# Reading a nanobody interface with a DUF4911 protein

The target is a bacterial protein containing a DUF4911 domain. The site of interest is a helical surface of aromatic and aliphatic side chains, along with polar and charged ones.

Target sequence: MNPPTEIVLRTFKIEPKEIVFIKAILESYEGMVVMRTLEVGQPIIELLIAHDFSETIARVLEDLKKQVVLEEVPRPENAPSWP

The binder is a 124-residue nanobody, numbered sequentially along its chain and not by an antibody scheme.

Starting sequence: QVQLQQSGGGLVQAGGSLRLSCAASGRTSSIFAVGWFRQAPGKEREFVGGILWIGGLTTYADSVRGRFTISRDDAKATVYLQMNSLKPEDTAVYYCATGRVPSAKFSAEEADIWGQGTQVTVSS

A model of the two together, with the target as the first chain:
């Protein structure tokens, strides 16, 4: 029996034009990270990262920052719970 | 503009190993993915495996999974295909290519820039 997966939440402000690209990249890492959009007009995205893949996803984010603006921001107080 | 220069290859006995290299030059910051393809005489190019430039995720065709490994050397902008437990069926010209899509798996039609190809021959 495997232990429960710990998670890490990280929240970013991005440019609207990059949301489809960022989503496509992160979908290739399914099982390690899930993305949702918290605020559409200023897209703020939230990543739910499986703790065991934190280093892998950190590398993904580092590589992404070379191509797009990713500004880490505090989690909004009104952010909904994950399902 | 990106250019891909391949090296490695040659003749090896079944069960042996080879490592192919694919060195990228030019505007390498524009690369989404690098894929390896192979083409035996009279056959279409088939996908062997690929690696996402962003994050380094790899994927493999079923026929090579567990035997081939793709890796990346960021400092040299070079992708490697380590081929172990080679079979005569692996005999082909191997090509690396950049992908136009943000996916480690892509079709030859989705490829953008191709390397020049390298022959791999596996004898019985």
């Amino acid at each position: 029996m495997n232990p429960p997966t710990e998670i890490v939440l990280r929240t970013f402000k991005i440019e609207p034009k990059e949301i489809v690209f960022i989503k496509a990249i992160l979908e290739s890492y399914e099982g390690m990270v899930v993305m949702r959009t918290l605020e559409v007009g200023q897209p703020i995205i939230e990543l739910l990262i499986a703790h065991d893949f934190s280093e892998t996803i950190a590398r993904v984010l580092e590589d992404l920052k070379k191509q797009v603006v990713l500004e880490e921001v505090p989690r909004p107080e009104n952010a909904p719970s994950w399902p | 503009q990106v250019q891909l220069q391949q090296s490695g290859g040659g003749l090896v006995q079944a069960g042996g190993s080879l490592r192919l290299s694919c060195a990228a030059s030019g505007r390498t910051s524009s690369i989404f993915a690098v894929g390896w393809f192979r083409q035996a005489p009279g056959k279409e190019r088939e996908f062997v495996g690929g690696i996402l430039w962003i994050g380094g995720l790899t994927t493999y065709a079923d026929s090579v999974r567990g035997r081939f490994t793709i890796s990346r050397d960021d400092a040299k902008a070079t992708v490697y295909l380590q081929m172990n437990s080679l079979k005569p069926e692996d005999t082909a010209v191997y090509y690396c290519a950049t992908g136009r899509v943000p996916s480690a798996k892509f079709s030859a039609e989705e490829a953008d820039i191709w390397g020049q190809g390298t022959q791999v021959t596996v004898s019985s």

Every structure and every shift in binding here comes from a computer prediction, and none is measured. Each step makes a change to the parent, the best design so far.

## Isoleucine 54 to valine

Q: Could changing isoleucine 54 to valine, in CDR2, weaken the predicted interaction?

A: Yes, it likely does, so the parent stays. Ile54 lies against the target's Phe21, Ile25, Val60, Asp63 and Leu64, and makes a backbone hydrogen bond with its Tyr29. With valine, no reliable pose emerges. One carbon fewer may leave this largely hydrophobic pocket underfilled.

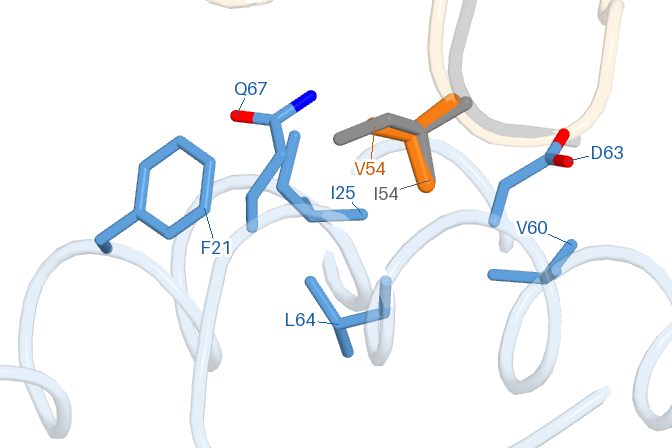
Isoleucine 54 to valine near the target's Phe21, Ile25 and Leu64, with the old side chain gray, the new one orange and target residues blue. These views use one predicted model apiece and draw its polar contacts as dashes; the description keeps to bonds found in a majority of the models.

## Isoleucine 54 to leucine

Q: Which way does isoleucine 54 to leucine shift predicted affinity?

A: Sharply downward, and we keep isoleucine. Its contacts give way to an uncertain pose. Leucine has the same volume but branches farther from the backbone, so the pocket seems to select for shape as well as size.

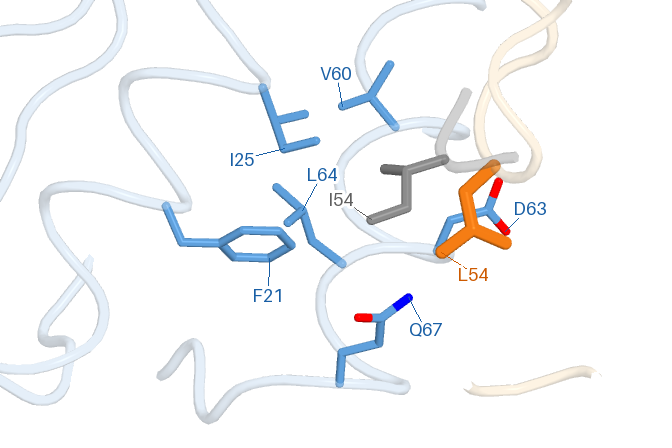
Isoleucine 54 to leucine, overlaid on the parent's pose, near the target's Phe21, Ile25 and Leu64.

## Proline 102 to leucine

Q: With proline 102 changed to leucine, in CDR3, is the variant predicted to bind less well than the parent?

A: No, far better, and it becomes the parent. Proline rests only on the target's Ile25, whereas leucine also reaches Phe21 and Ala24. The binder's Phe32 gains a contact with the target's Gln67 too. The longer side chain probably buries more of the hydrophobic helix face.

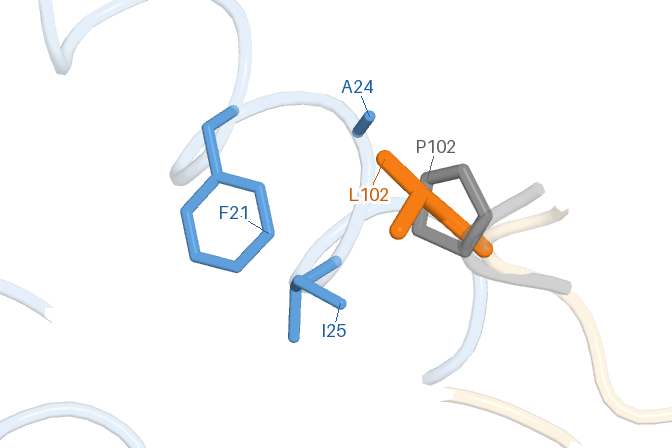
Proline 102 to leucine beside the target's Phe21, Ala24 and Ile25.

## Leucine 52 to histidine

Q: Does leucine 52 to histidine, in CDR2, cost us any predicted binding?

A: Yes, a great deal, so leucine stays. Leu52 sits against the target's Tyr29, while the histidine variant has no dependable pose. A rigid, polar ring may be a poor substitute for an aliphatic group on that tyrosine.

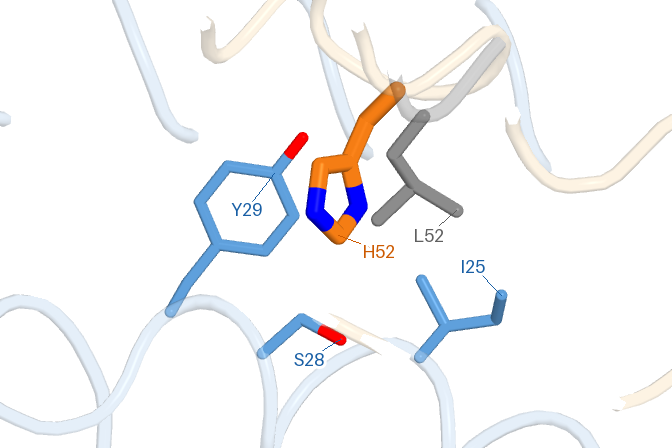
Leucine 52 to histidine near the target's Ile25, Ser28 and Tyr29.

## Leucine 52 to proline

Q: Does leucine 52 to proline leave the target more firmly bound in the model?

A: No, much less firmly, and the change is dropped. Again a defined contact with the target's Tyr29 gives way to an uncertain pose. Proline lacks leucine's reach and may also distort the backbone leading into the loop.

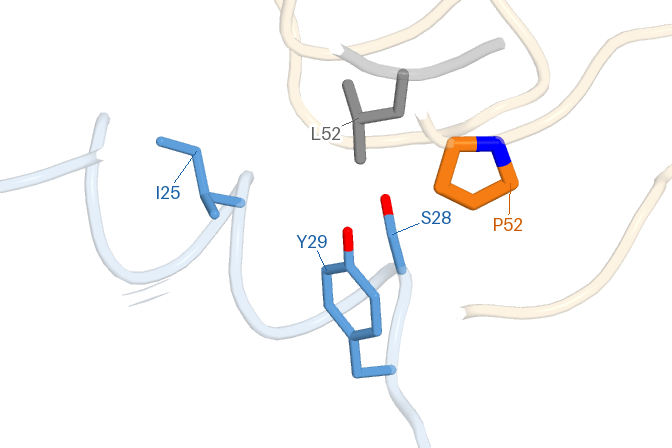
Leucine 52 to proline near the target's Ile25, Ser28 and Tyr29.

## Glycine 55 to arginine

Q: Could glycine 55 to arginine, in CDR2, weaken the modelled interaction?

A: Yes, it likely weakens it greatly, so glycine stays. Gly55 forms a backbone hydrogen bond with the target's Asp63. Arginine might in principle pair with that acid, but no convincing pose results. So close an approach probably leaves little room for a large side chain.

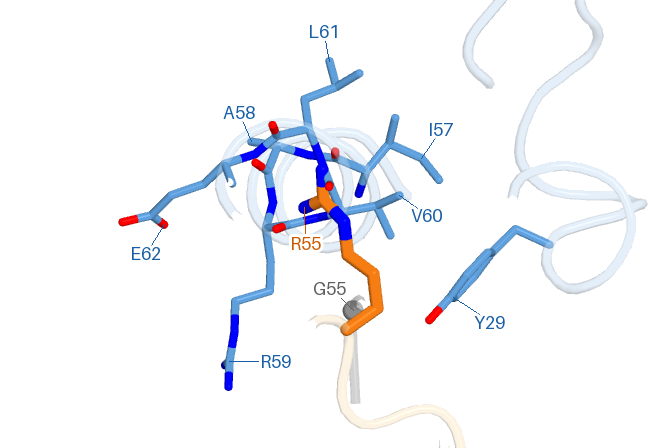
Glycine 55 to arginine, overlaid on the parent's pose, near the target's Tyr29, Arg59 and Val60.

## Phenylalanine 32 to histidine

Q: In which direction does phenylalanine 32 to histidine, in CDR1, move predicted affinity?

A: Neither; it is about the same, and the parent stands. Histidine keeps the contact with the target's Phe21 but loses Gln67. Elsewhere, the binder's Ile54 regains the target's Val60, and its Asp74 forms a salt bridge with the target's Lys66 while nearing the like-charged Asp63. Another flat ring seems adequate, though these shifts may offset a loss.

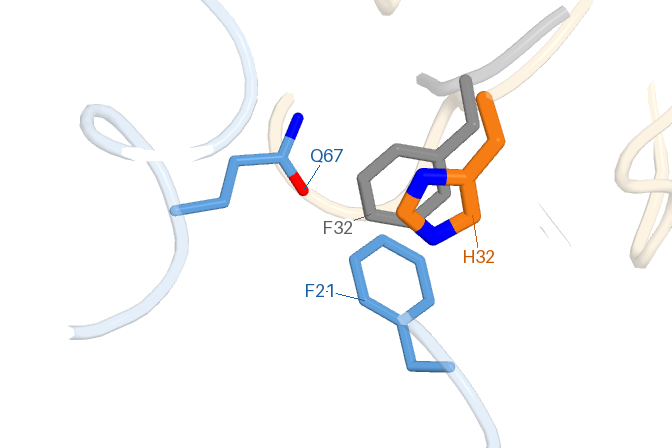
Phenylalanine 32 to histidine beside the target's Phe21 and Gln67.

## Serine 103 to arginine

Q: Is the serine 103 to arginine variant, changed in CDR3, expected to bind less well than the parent?

A: No, it is predicted to bind better, and we carry it forward. Both serine and arginine only graze the target's Ser28, so the contacts do not explain the gain.

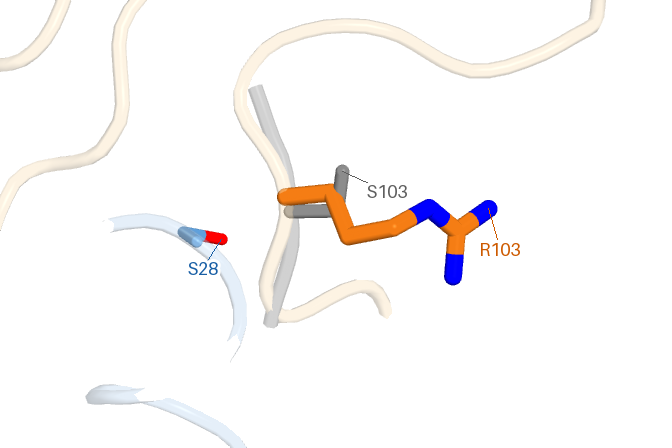
Serine 103 to arginine near the target's Ser28.

## Phenylalanine 32 to valine

Q: Is there a cost in predicted binding for phenylalanine 32 to valine?

A: Yes, binding is expected to fall, so phenylalanine stays. Valine keeps the target's Phe21 and loses Gln67, and the binder's Asp74 approaches the target's Asp63. Histidine shows those same shifts without a penalty, so the difference may lie in the missing ring or in the extra contacts that variant gains.

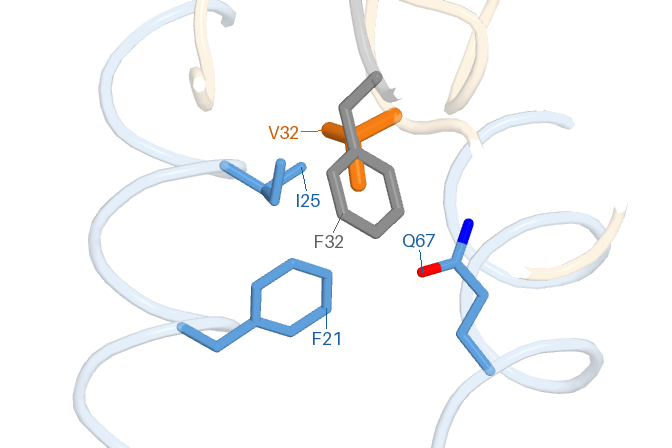
Phenylalanine 32 to valine near the target's Phe21, Ile25 and Gln67.

## Serine 29 to aspartate

Q: Would serine 29 to aspartate, in the binder's CDR1, give a firmer predicted hold?

A: No, a far looser one, and we keep serine. Ser29 only brushes the target's Gln67, and aspartate makes no consistent contact. So small a difference in contacts cannot account for the drop; the new charge or an altered loop may be responsible.

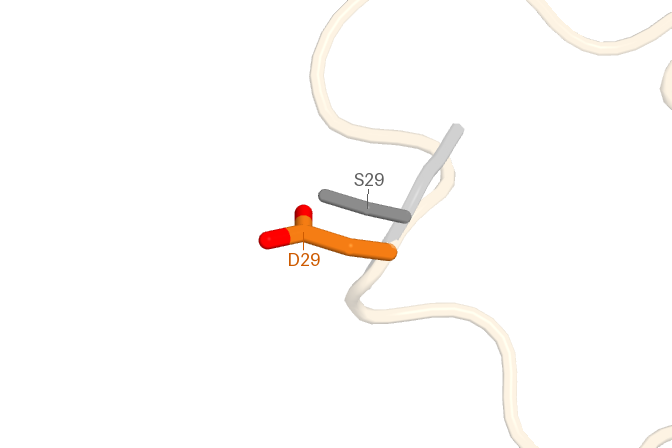
Serine 29 to aspartate, with no target residue close enough to draw.

## Leucine 52 to methionine

Q: Could leucine 52 to methionine weaken the computed interaction?

A: Yes, it likely does, and the parent stays. Methionine leans on the target's Ser28 instead of Tyr29, and the binder's Asp74 nears the target's Asp63, acid beside acid. Taken with histidine and proline, this suggests that leucine's particular fit against Tyr29 matters beyond hydrophobicity alone.

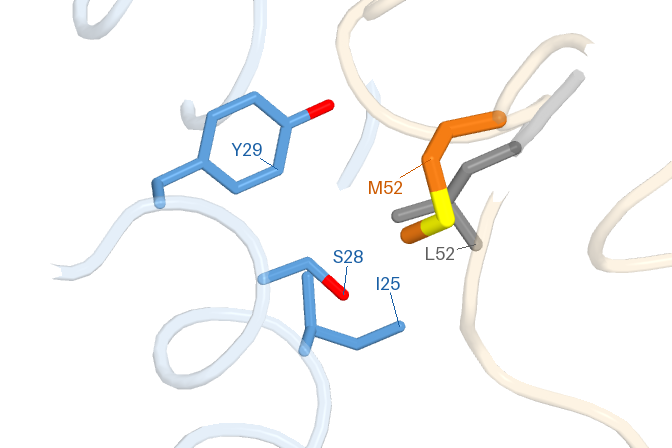
Leucine 52 to methionine near the target's Ile25, Ser28 and Tyr29.

## Tryptophan 53 to leucine

Q: Which way does tryptophan 53 to leucine, in CDR2, shift predicted affinity?

A: Upward, giving us a new parent. Either residue makes only glancing contact with the target's Asp63, which leaves the gain unexplained. A smaller neighbor might help the binder's Ile54 settle, but that is conjecture.

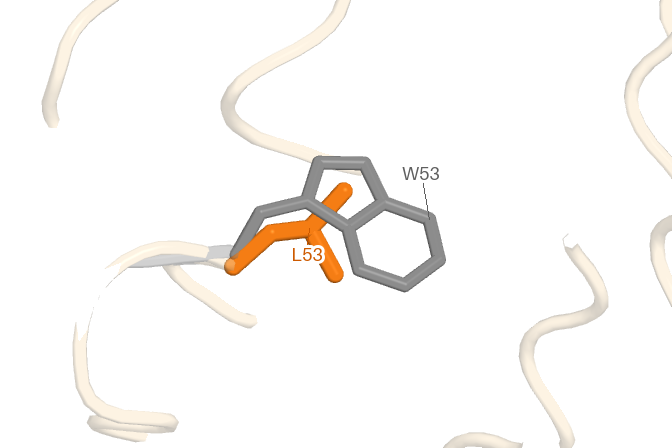
Tryptophan 53 to leucine, with no target residue near enough to show.

## Isoleucine 54 to leucine, beside Leu53

Q: On this parent, is the isoleucine 54 to leucine variant predicted to bind less well?

A: Yes, far less well, so isoleucine remains. Here Ile54 touches the target's Phe21, Ile25, Asp63 and Leu64 and keeps its backbone bond with Tyr29. Leucine again yields no trustworthy pose, suggesting that the shape preference persists across backgrounds.

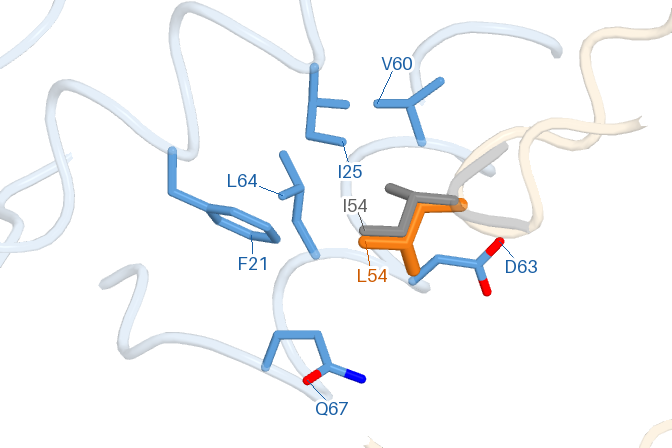
Isoleucine 54 to leucine, superimposed on the parent's pose, near the target's Phe21, Ile25 and Leu64.

## Leucine 57 to lysine

Q: Does leucine 57 to lysine, in CDR2, cost us anything in modelled binding?

A: Yes, the predicted loss is large, and leucine stays. Leu57 covers the target's Ser28 and Tyr29, with a backbone hydrogen bond to the latter. The lysine variant cannot be placed with confidence. A long, charged chain probably suits this uncharged patch poorly.

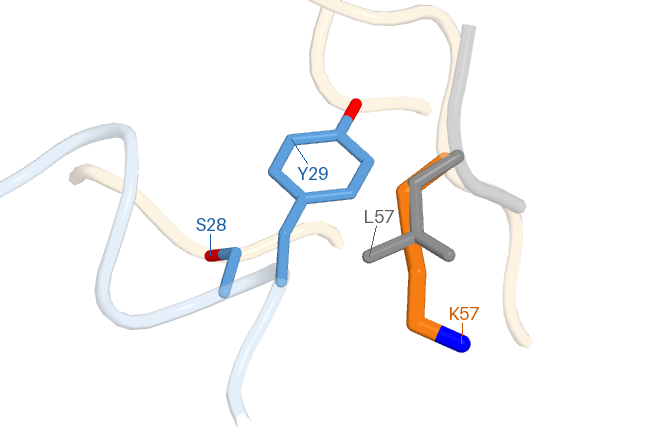
Leucine 57 to lysine, overlaid on the parent's pose, beside the target's Ser28 and Tyr29.

## Leucine 57 to tyrosine

Q: Does leucine 57 to tyrosine leave the target bound more firmly in the prediction?

A: No, much less firmly, so the parent is retained. Tyrosine still meets the target's Tyr29 and reaches its Met32, but the Ser28 contact and the backbone bond are gone. As with lysine, a longer side chain may disrupt the loop's close fit.

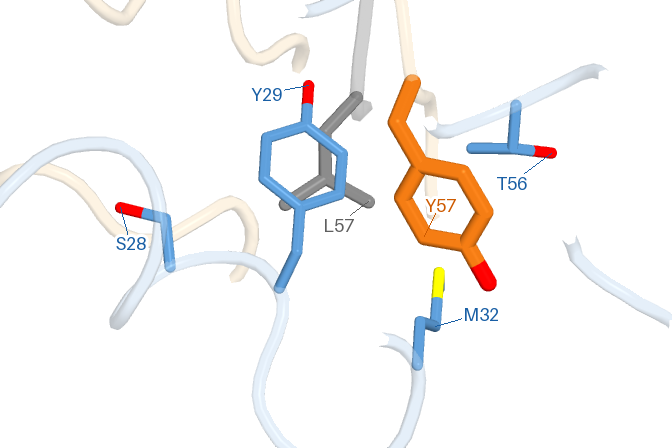
Leucine 57 to tyrosine near the target's Ser28, Tyr29 and Met32.

## Arginine 103 to lysine

Q: Could arginine 103 to lysine weaken the predicted interaction?

A: Unlikely; it should stay similar, and we keep arginine. Both residues just skim the target's Ser28. Their equivalence hints that a long, positive side chain is what helps, although no charged partner is evident.

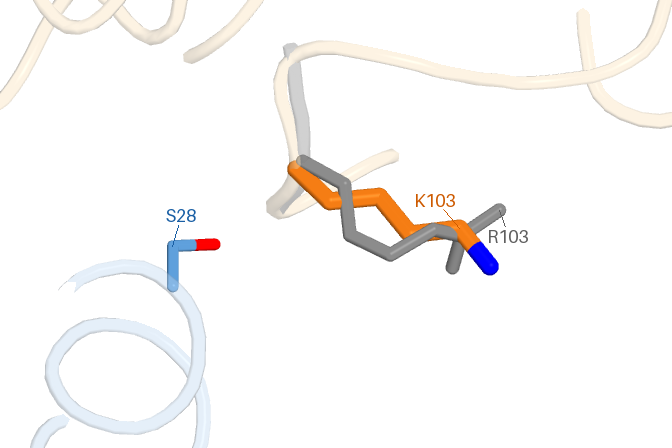
Arginine 103 to lysine near the target's Ser28.

## The resulting design

The best design carries tryptophan 53 to leucine, proline 102 to leucine and serine 103 to arginine. Its interface is confidently modelled, and it is predicted to bind far better than the start.

Final sequence: QVQLQQSGGGLVQAGGSLRLSCAASGRTSSIFAVGWFRQAPGKEREFVGGILLIGGLTTYADSVRGRFTISRDDAKATVYLQMNSLKPEDTAVYYCATGRVLRAKFSAEEADIWGQGTQVTVSS

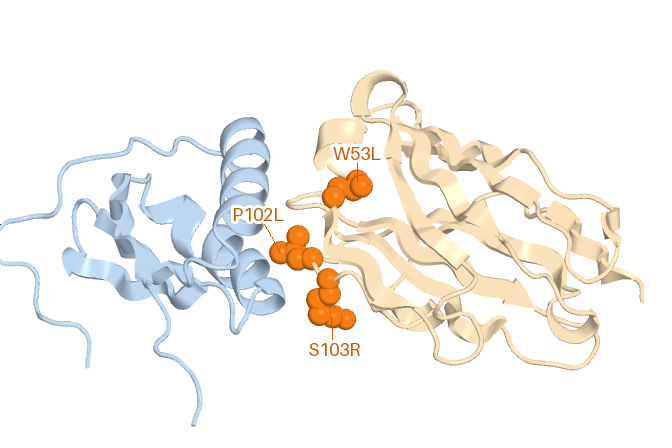
The whole final complex, with the target pale blue, the binder pale orange and the side chains that differ from the start as orange spheres.

## What this target wants

The predictions favor closely fitted hydrophobic side chains on the target's Phe21, Ile25, Tyr29 and Leu64. The binder's CDR2 supplies most of them: isoleucine at 54, and leucines at 52 and 57 against Tyr29. Glycine at 55 makes a backbone bond with the target's Asp63, which also forms a salt bridge with the binder's framework Arg72, a position left untested.

Over the target's Phe21, the models prefer leucine at binder position 102 and a ring, phenylalanine or histidine, at 32. At the margins they favor leucine at 53 and arginine or lysine at 103, for reasons the contacts leave open.

They disfavor aspartate at binder position 29, valine at 32, arginine at 55, and lysine or tyrosine at 57. At 52 and 54, even conservative hydrophobic replacements lower predicted binding.